The surface that the binder covered on the hydrolase TatD, from the Patescibacteria group, was built mostly of loops, with exposed aromatic and aliphatic side chains lying among charged ones. The binder was a 69-residue miniprotein of four helices. Every structure and binding outcome described here was computed, and none was measured.

Target sequence: MIDTHSHIAINTERLDFVVLSGSNLEDSKKNIELAKSNPKLKASVGIHPQEMITDNRAQITELENLLKNNKNIVAVGECGLDYSNPPKSPFDKGDFKEMEIVFRSQIELAIKYKKPLIIHSRKAMDETIEILKNYKNISGVIHCYTGGVKRIKNVPENFYLGIDGNITYEDGLVEVVKNIPKDRLVLETDSPFLTPVPYRFEKNQPNYVKFIYQKVANIWGLSFDETEKIIDANAKKLFGI

Starting binder, which served as the first lead: QLTDEEFLAEAVIDARAHGYTPTEAEKERFREEVADGDTQTEKYDTFRSWLFMILRANGVLEKLANLTN

Folding the sequences together gives this model.
Amino acid sequence: MIDTHSHIAINTERLDFVVLSGSNLEDSKKNIELAKSNPKLKASVGIHPQEMITDNRAQITELENLLKNNKNIVAVGECGLDYSNPPKSPFDKGDFKEMEIVFRSQIELAIKYKKPLIIHSRKAMDETIEILKNYKNISGVIHCYTGGVKRIKNVPENFYLGIDGNITYEDGLVEVVKNIPKDRLVLETDSPFLTPVPYRFEKNQPNYVKFIYQKVANIWGLSFDETEKIIDANAKKLFGI
Amino acid sequence: QLTDEEFLAEAVIDARAHGYTPTEAEKERFREEVADGDTQTEKYDTFRSWLFMILRANGVLEKLANLTN
Repeated sequence: MIDTHSHIAINTERLDFVVLSGSNLEDSKKNIELAKSNPKLKASVGIHPQEMITDNRAQITELENLLKNNKNIVAVGECGLDYSNPPKSPFDKGDFKEMEIVFRSQIELAIKYKKPLIIHSRKAMDETIEILKNYKNISGVIHCYTGGVKRIKNVPENFYLGIDGNITYEDGLVEVVKNIPKDRLVLETDSPFLTPVPYRFEKNQPNYVKFIYQKVANIWGLSFDETEKIIDANAKKLFGI
Repeated sequence: QLTDEEFLAEAVIDARAHGYTPTEAEKERFREEVADGDTQTEKYDTFRSWLFMILRANGVLEKLANLTN
């Protein structure tokens, strides 16, 4: 079993690997160090759209230095677009163009260093898809996919769709999972968030990805083992592992 | 399906499970944001976004990210 998206590095012993998602420079650097000391942990580095600051050029320059100096990085992300109401971040409000510039800058880094992307998209799925279509030879995952059934065919074919613990309690996601091509689905906890049934309202952990696998197995009408083989092959292909 | 107040109750329980008690101002902002959603999916999106923001703003998410096996 593989967890493709976690913000925490504990309770991982039952998994083949866990991808630690970078949201800012500080946690990106921590992810790199954790991945050096534990082969089950894989580092992603990125600037989340809610983690932008006044000087994003300096952040992108440092992010490039991390990619240049650390070959163990498996992805660029979490990055992308969040068009929710004005964020409570230090980012200047009302200018989505800076957010798009920072997102495009991270796509360019992923191309340069030949890494897949880990994409955040909230209330911006059409804008996200439009941006991704402008680039050839990119790959990645749309983390915690929220585009519904209608948008699945519009997502570039080199992109995987991430499904999280909310599949166990948001009934509307069942139809989405039925319509995702089986070779494009990856599973993730987004720990400590989105705790799956039966542990709703407890802290999520990477080991709980097993409940997401079981839910998807039930939706597909496959055994747990058949489901695991498909999903783990997808995640290994996504990250080149 | 959950009502807006049931979404708030779940969000408060989840925040407390992470060692953070939301302020009345933070709860009121949740009520405003969740009321903006038309569907259960949109309200769960608000739930996740609000929880992430308050845990990060109060240093809780950073502490969790430092944990190792």

With glutamine in place of Arg29 and methionine in place of Leu64, the binder was predicted to hold the target much as before. Glutamine removed a positive charge from beside the target's Lys88 but found no lasting partner, while methionine rested on the target's Pro192 as leucine had. Neither edit was kept.

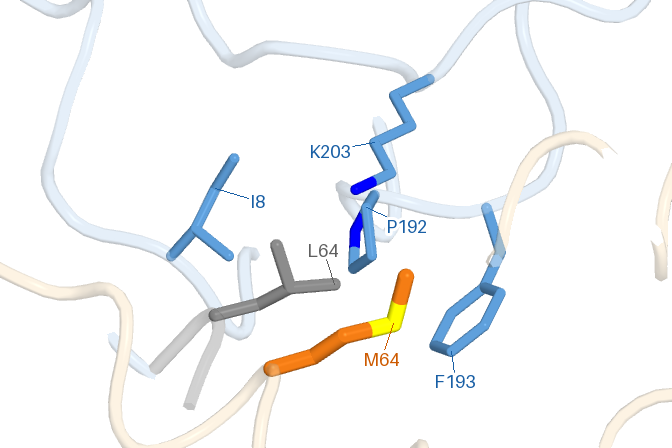
Methionine (orange) in place of Leu64 (gray), with the target's Ile8, Pro192, Phe193 and Lys203 in blue. Only one of the repeated predictions is pictured each time, with dashes for its possible hydrogen bonds; the text goes by what most predictions agree on, which may be fewer bonds.

Predicted binding with leucine in place of Arg48 and isoleucine in place of Leu55 was far weaker. On the third helix, Arg48 had formed a salt bridge with the target's Glu170 and lain against its Leu194, while Leu55 had covered its Phe193. The mutant could not be placed reliably on the target. Either the lost charge or the altered branching could have been responsible.

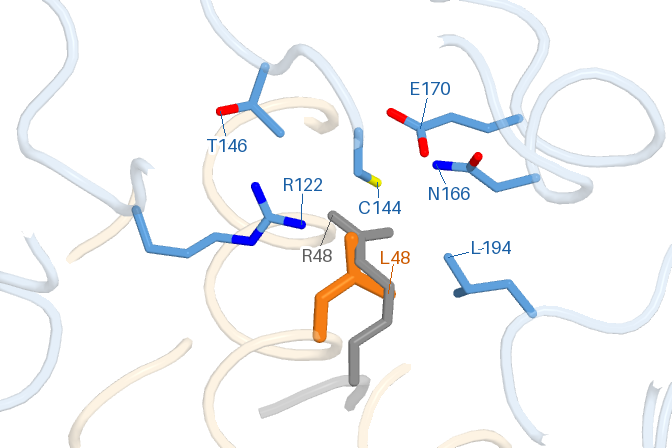
Leucine in place of Arg48, with the target's Cys144, Glu170 and Leu194.

The mutant with methionine in place of Ala17 seemed, in the model, to bind about as strongly as the current lead. From the first helix, alanine had only grazed the target's Phe201 and Lys203, whereas methionine lay against both and Glu202. Other contacts appeared, but the binder's His18 lost its hydrogen bond to the target's Pro192 backbone. Gains and losses may have cancelled, and alanine stayed.

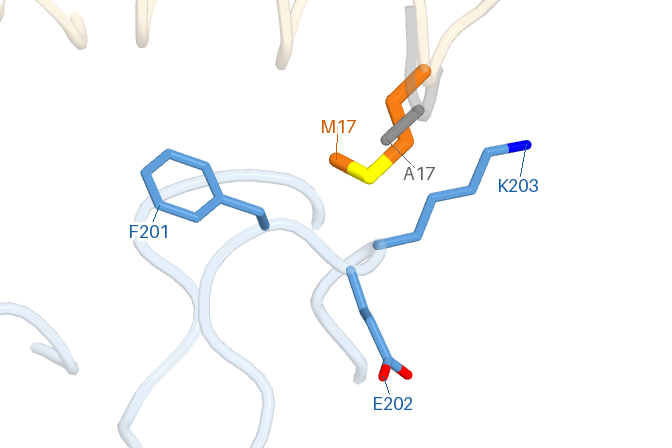
Methionine in place of Ala17, with the target's Phe201, Glu202 and Lys203.

Aspartate in place of Tyr44 gave what was computed to be a severely compromised binder, with no dependable binding position. The third-helix tyrosine had leaned on the target's Tyr169 and Glu170. Aspartate probably both removed that broad contact and brought a negative charge too near the glutamate.

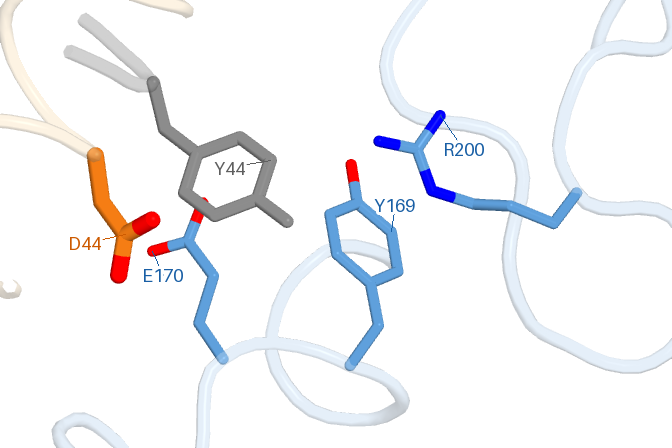
Aspartate in place of Tyr44, with the target's Tyr169, Glu170 and Arg200.

Once it carried aspartate in place of Ala17 and lysine in place of Leu55, the binder was expected to bind far more loosely. Alanine had sat at the edge of the target's Phe201, and leucine against its Phe193. Charged groups shed water reluctantly beside such rings, which may explain why no convincing complex formed, though the two effects could not be separated.

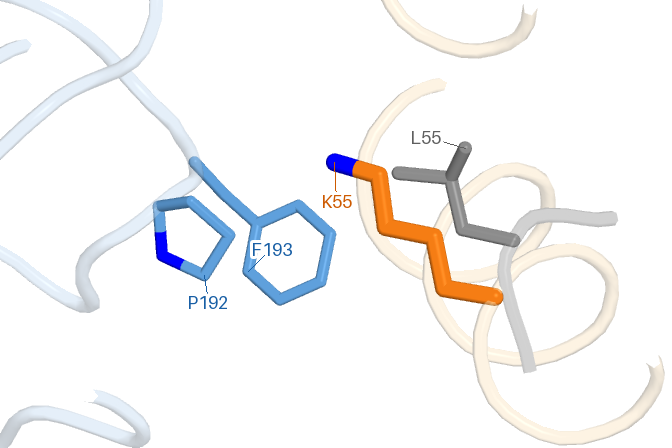
Lysine in place of Leu55, with the target's Pro192 and Phe193.

Modelled binding with histidine in place of Arg56 and leucine in place of Ala65 was about the same. Histidine gave up arginine's salt bridges to the target's Asp27 and Glu51, while leucine, on the fourth helix, settled against the target's His7, which alanine had scarcely reached. The new packing may have offset the lost charge pairs. The lead did not change.

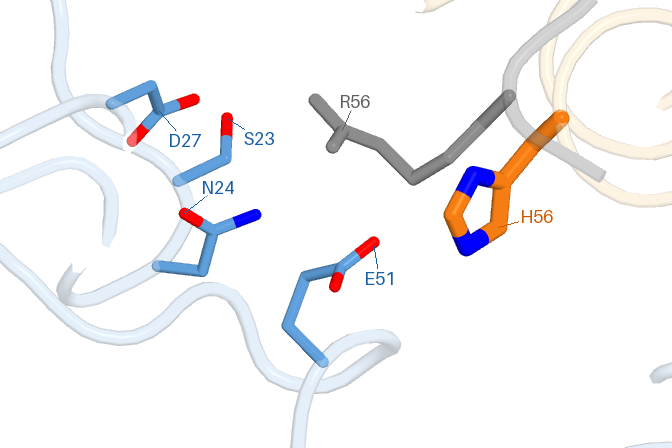
Histidine in place of Arg56, with the target's Asp27 and Glu51.

The mutant with leucine in place of Glu10 and asparagine in place of Arg56 appeared, by prediction, to bind far less strongly than the current lead. Glu10 had paired with the target's Arg200 and touched its Phe201, and Arg56 had paired with its Asp27 and Glu51. The mutant's placement was uncertain, perhaps because salt bridges were removed at two separate sites at once.

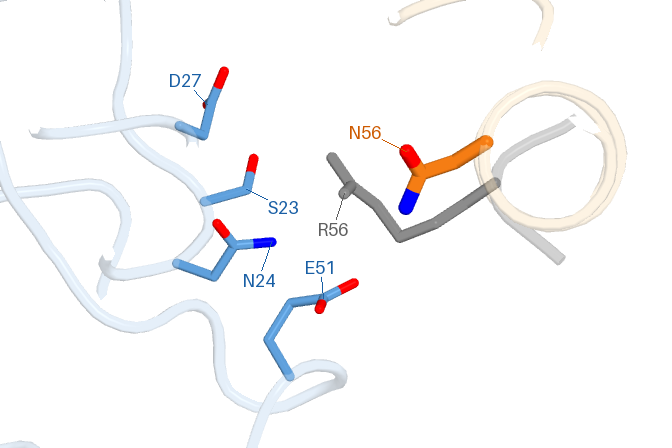
Asparagine in place of Arg56, with the target's Asp27 and Glu51.

Threonine in place of Glu33 and tyrosine in place of Ala65 yielded a binder computed to be roughly equivalent to the current lead. On the second helix, threonine brushed the target's Ser84 and Asn85, where glutamate had lacked a consistent partner. Tyrosine reached beyond alanine to lie on the target's His7 and Asp27. The extra contact brought no evident benefit, and both edits were set aside.

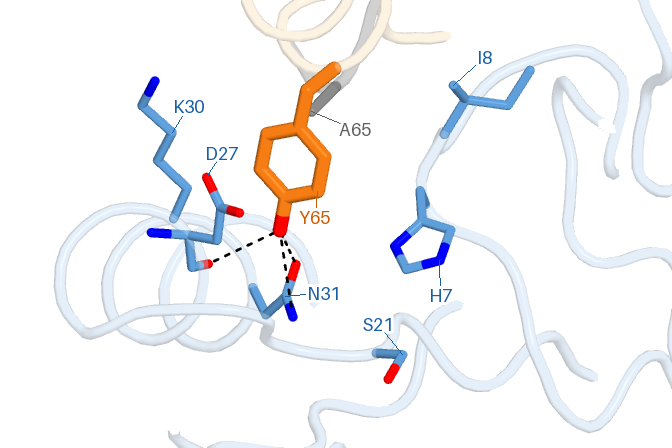
Tyrosine in place of Ala65, with the target's His7, Ile8 and Asp27.

With leucine in place of His18 and isoleucine in place of Ala65, the binder was predicted to bind far more tightly. Leucine surrendered histidine's hydrogen bond to the target's Pro192 backbone, but still met Pro192 and Lys203 and added Phe193. Isoleucine lay against the target's His7, and the binder's Asp14 gained a salt bridge to the target's Arg200. A nonpolar side chain plausibly suited the proline and phenylalanine better, although neither edit was tested alone. This mutant became the current lead.

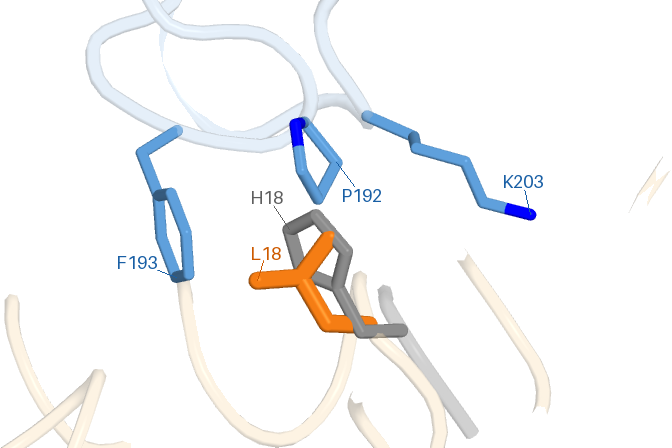
Leucine in place of His18, with the target's Pro192, Phe193 and Lys203.

Computed binding with lysine in place of Phe52 was stronger. In the current lead, this third-helix ring had touched the target's His48, Gln50 and Phe193. The binder shifted, and lysine retained Phe193 while forming a salt bridge with the target's Asp190. Its hydrocarbon stem and charged tip apparently suited a site where an aromatic ring lay near an acid. The edit was carried forward.

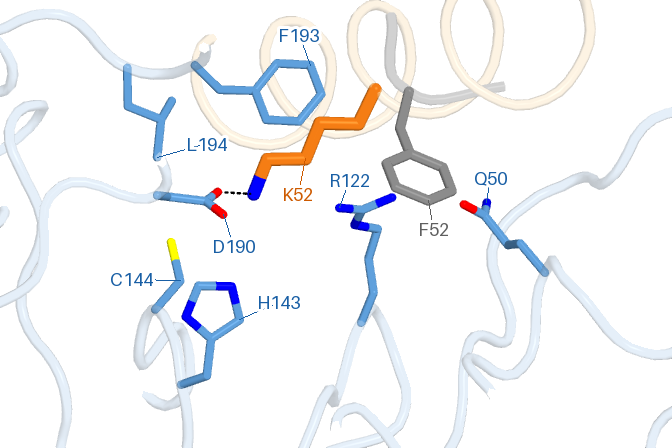
Lysine in place of Phe52, with the target's Gln50, Asp190 and Phe193.

The mutant with tyrosine in place of Thr41 and methionine in place of Leu64 seemed, as modelled, to bind less strongly than the current lead. Threonine had hardly met the target, whereas tyrosine lay on its Thr146 and made a backbone hydrogen bond with its Glu170. Methionine added the target's Lys203 to the existing Pro192 contact. These gains did not explain the decline, though the binder's terminal Asn69 did let go of the target's His7 and Ile8.

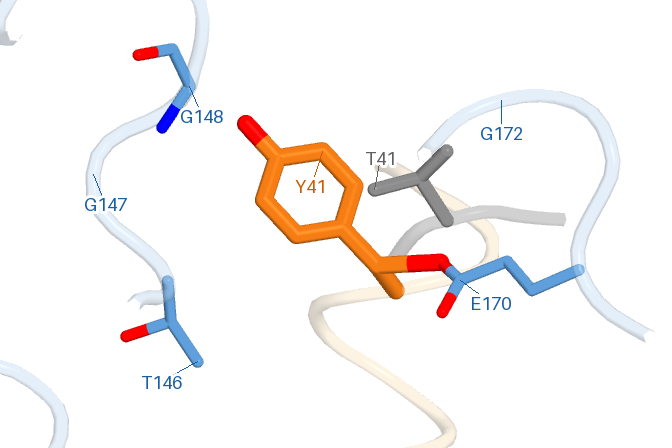
Tyrosine in place of Thr41, with the target's Thr146, Glu170 and Gly172.

Histidine in place of Asp14 and phenylalanine in place of Leu55 produced a binder predicted to be greatly compromised. Aspartate had paired with the target's Arg200 and rested on its Phe201, but histidine merely skimmed that loop. Phenylalanine kept leucine's contact with the target's Phe193. The binder moved, and its Arg48 lost the salt bridge to the target's Glu170. The missing charge, the added bulk or both may have unseated it.

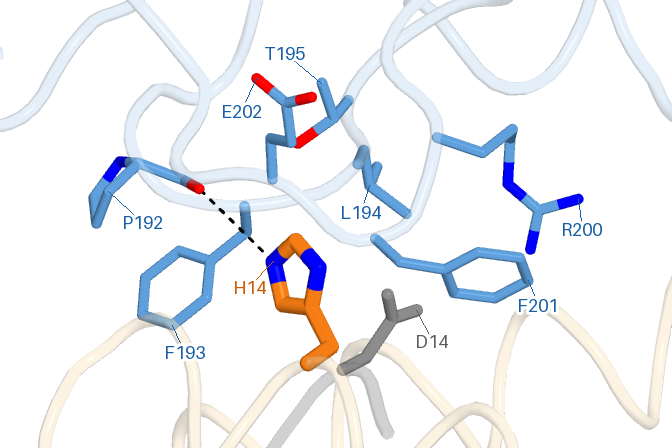
Histidine in place of Asp14, with the target's Phe193, Arg200 and Phe201.

Given methionine in place of Arg56 and valine in place of Ile65, the binder was expected to hold the target more loosely. Arginine had engaged the target through a hydrogen bond to Ser23, packing against His48 and a salt bridge with Glu51, while methionine made only glancing contact. Valine still reached the target's His7. Lost polar contacts were a plausible cause, but histidine had been tolerated at position 56 alongside leucine at 65, so the smaller valine may also have mattered.

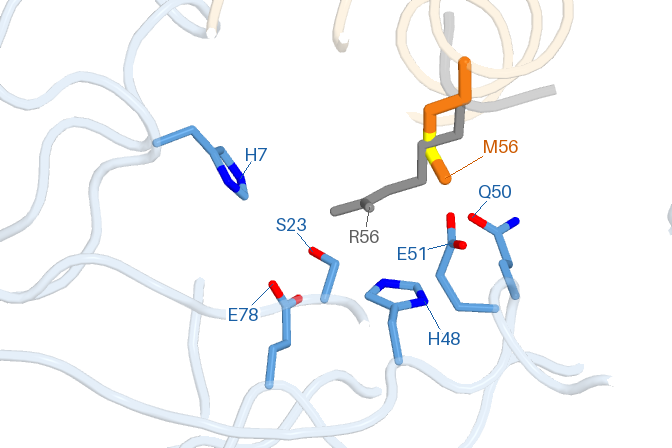
Methionine in place of Arg56, with the target's Ser23, His48 and Glu51.

Predicted binding with isoleucine in place of Phe47 and glutamate in place of Leu67 was stronger. Phenylalanine had just brushed the target's Arg200, whereas isoleucine fitted against its Leu194. In the binder's tail, glutamate turned an unengaged position into a salt bridge with the target's Lys203. The binder shifted again, its Thr41 forming hydrogen bonds with the target's Glu170 as Arg48 released that acid, and its Leu55 leaving the target's Phe193. Both edits matched their new neighbours chemically, and they entered the current lead together.

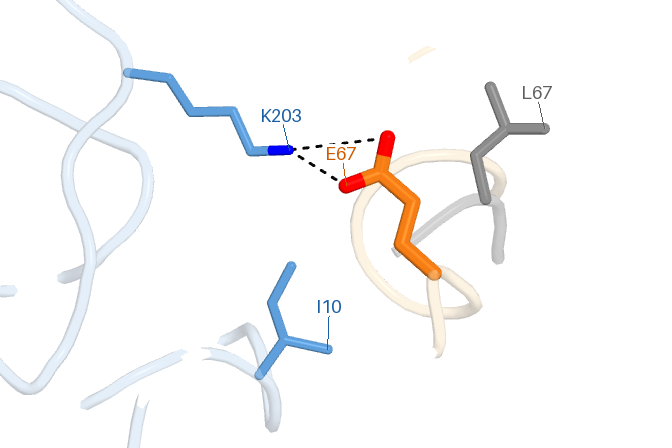
Glutamate in place of Leu67, with the target's Ile10 and Lys203.

The mutant with methionine in place of Leu18 and tryptophan in place of Glu67 appeared, by computation, to bind far less strongly than the current lead. Methionine kept the target's Pro192 and Lys203 but missed its Phe193. Tryptophan traded the salt bridge to Lys203 for contact with the target's Ile10. The damage seemed to spread, since the binder's Thr41 loosened from the target's Glu170 and its Ile47 left the target's Leu194.

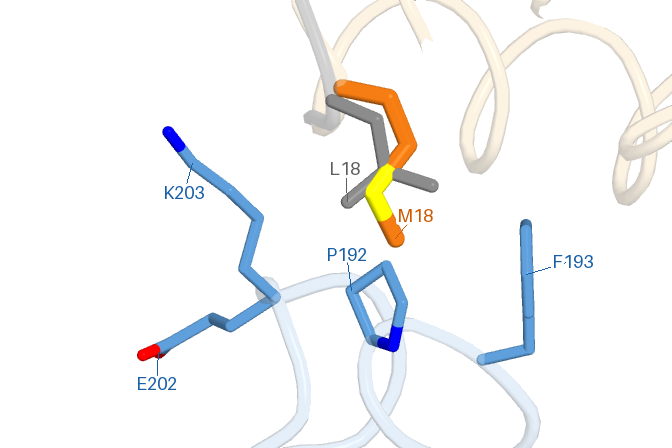
Methionine in place of Leu18, with the target's Pro192, Phe193 and Lys203.

Methionine in place of Asp14 and serine in place of Thr68 made a compromised binder in the model. Methionine lay on the target's Phe201 but could not replace the salt bridge to its Arg200. Serine met the target's Ile8, where threonine had only grazed its Ile10. Both mutants lacking Asp14 had thus fared worse, which suggested a role for the acid, though each carried a second edit.

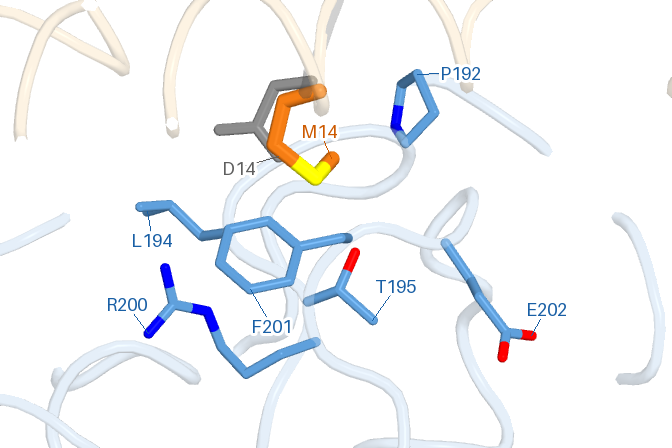
Methionine in place of Asp14, with the target's Arg200, Phe201 and Glu202.

With methionine in place of Arg56 and glycine in place of Ile65, the binder was predicted to bind more loosely than the current lead. Methionine touched the target's Glu51 but lacked arginine's salt bridges to it and to Asp27. Glycine all but abandoned the target's His7, and its flexibility may also have weakened the fourth helix. Neither edit was retained.

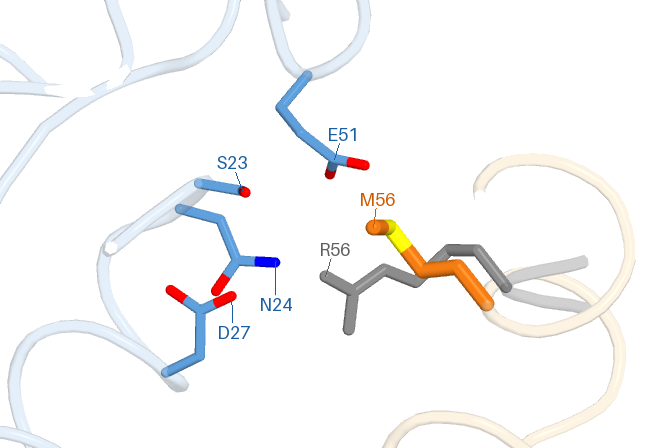
Methionine in place of Arg56, with the target's Asp27 and Glu51.

The best design overall carried leucine in place of His18, isoleucine in place of Phe47, lysine in place of Phe52, isoleucine in place of Ala65 and glutamate in place of Leu67. It was predicted to bind far better than the start, through a confidently modelled interface.

Final sequence: QLTDEEFLAEAVIDARALGYTPTEAEKERFREEVADGDTQTEKYDTIRSWLKMILRANGVLEKLINETN

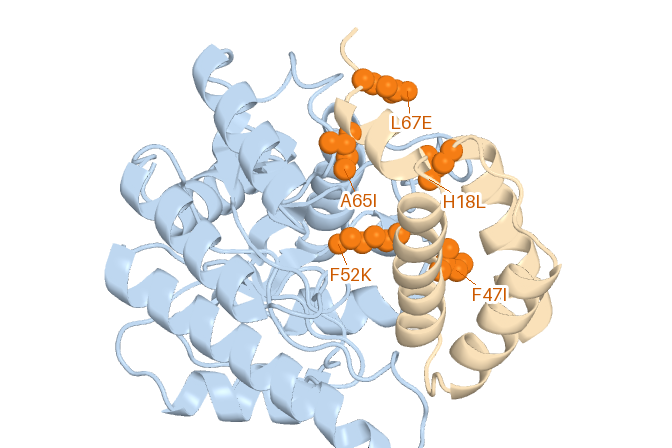
The final complex, with the target pale blue, the binder pale orange and the side chains that differ from the start as orange spheres.

The predictions favored a binder that covered the target's exposed nonpolar groups: Leu18 over the target's Pro192 and Phe193, Leu51 against the same ring, Ile47 on its Leu194, Tyr44 on its Tyr169 and Ile65 on its His7. Lysine was preferred to phenylalanine at position 52, although in the final complex it kept only its contact with Phe193. Complementary charges completed the interface, with the binder's Glu10 and Asp14 facing the target's Arg200, Glu67 facing its Lys203, Arg48 facing its Asp164 and Asp190, and Arg56 facing its Asp27 and Glu51.

The predictions disfavored aspartate at position 44 most clearly. On the less certain evidence of paired edits, they also argued against removing those charged residues, replacing Leu18 or Leu55, or shrinking Ile65. Extra bulk alone earned little, and the favored designs set aliphatic side chains against the target's nonpolar patches and opposite charges against its acids and bases.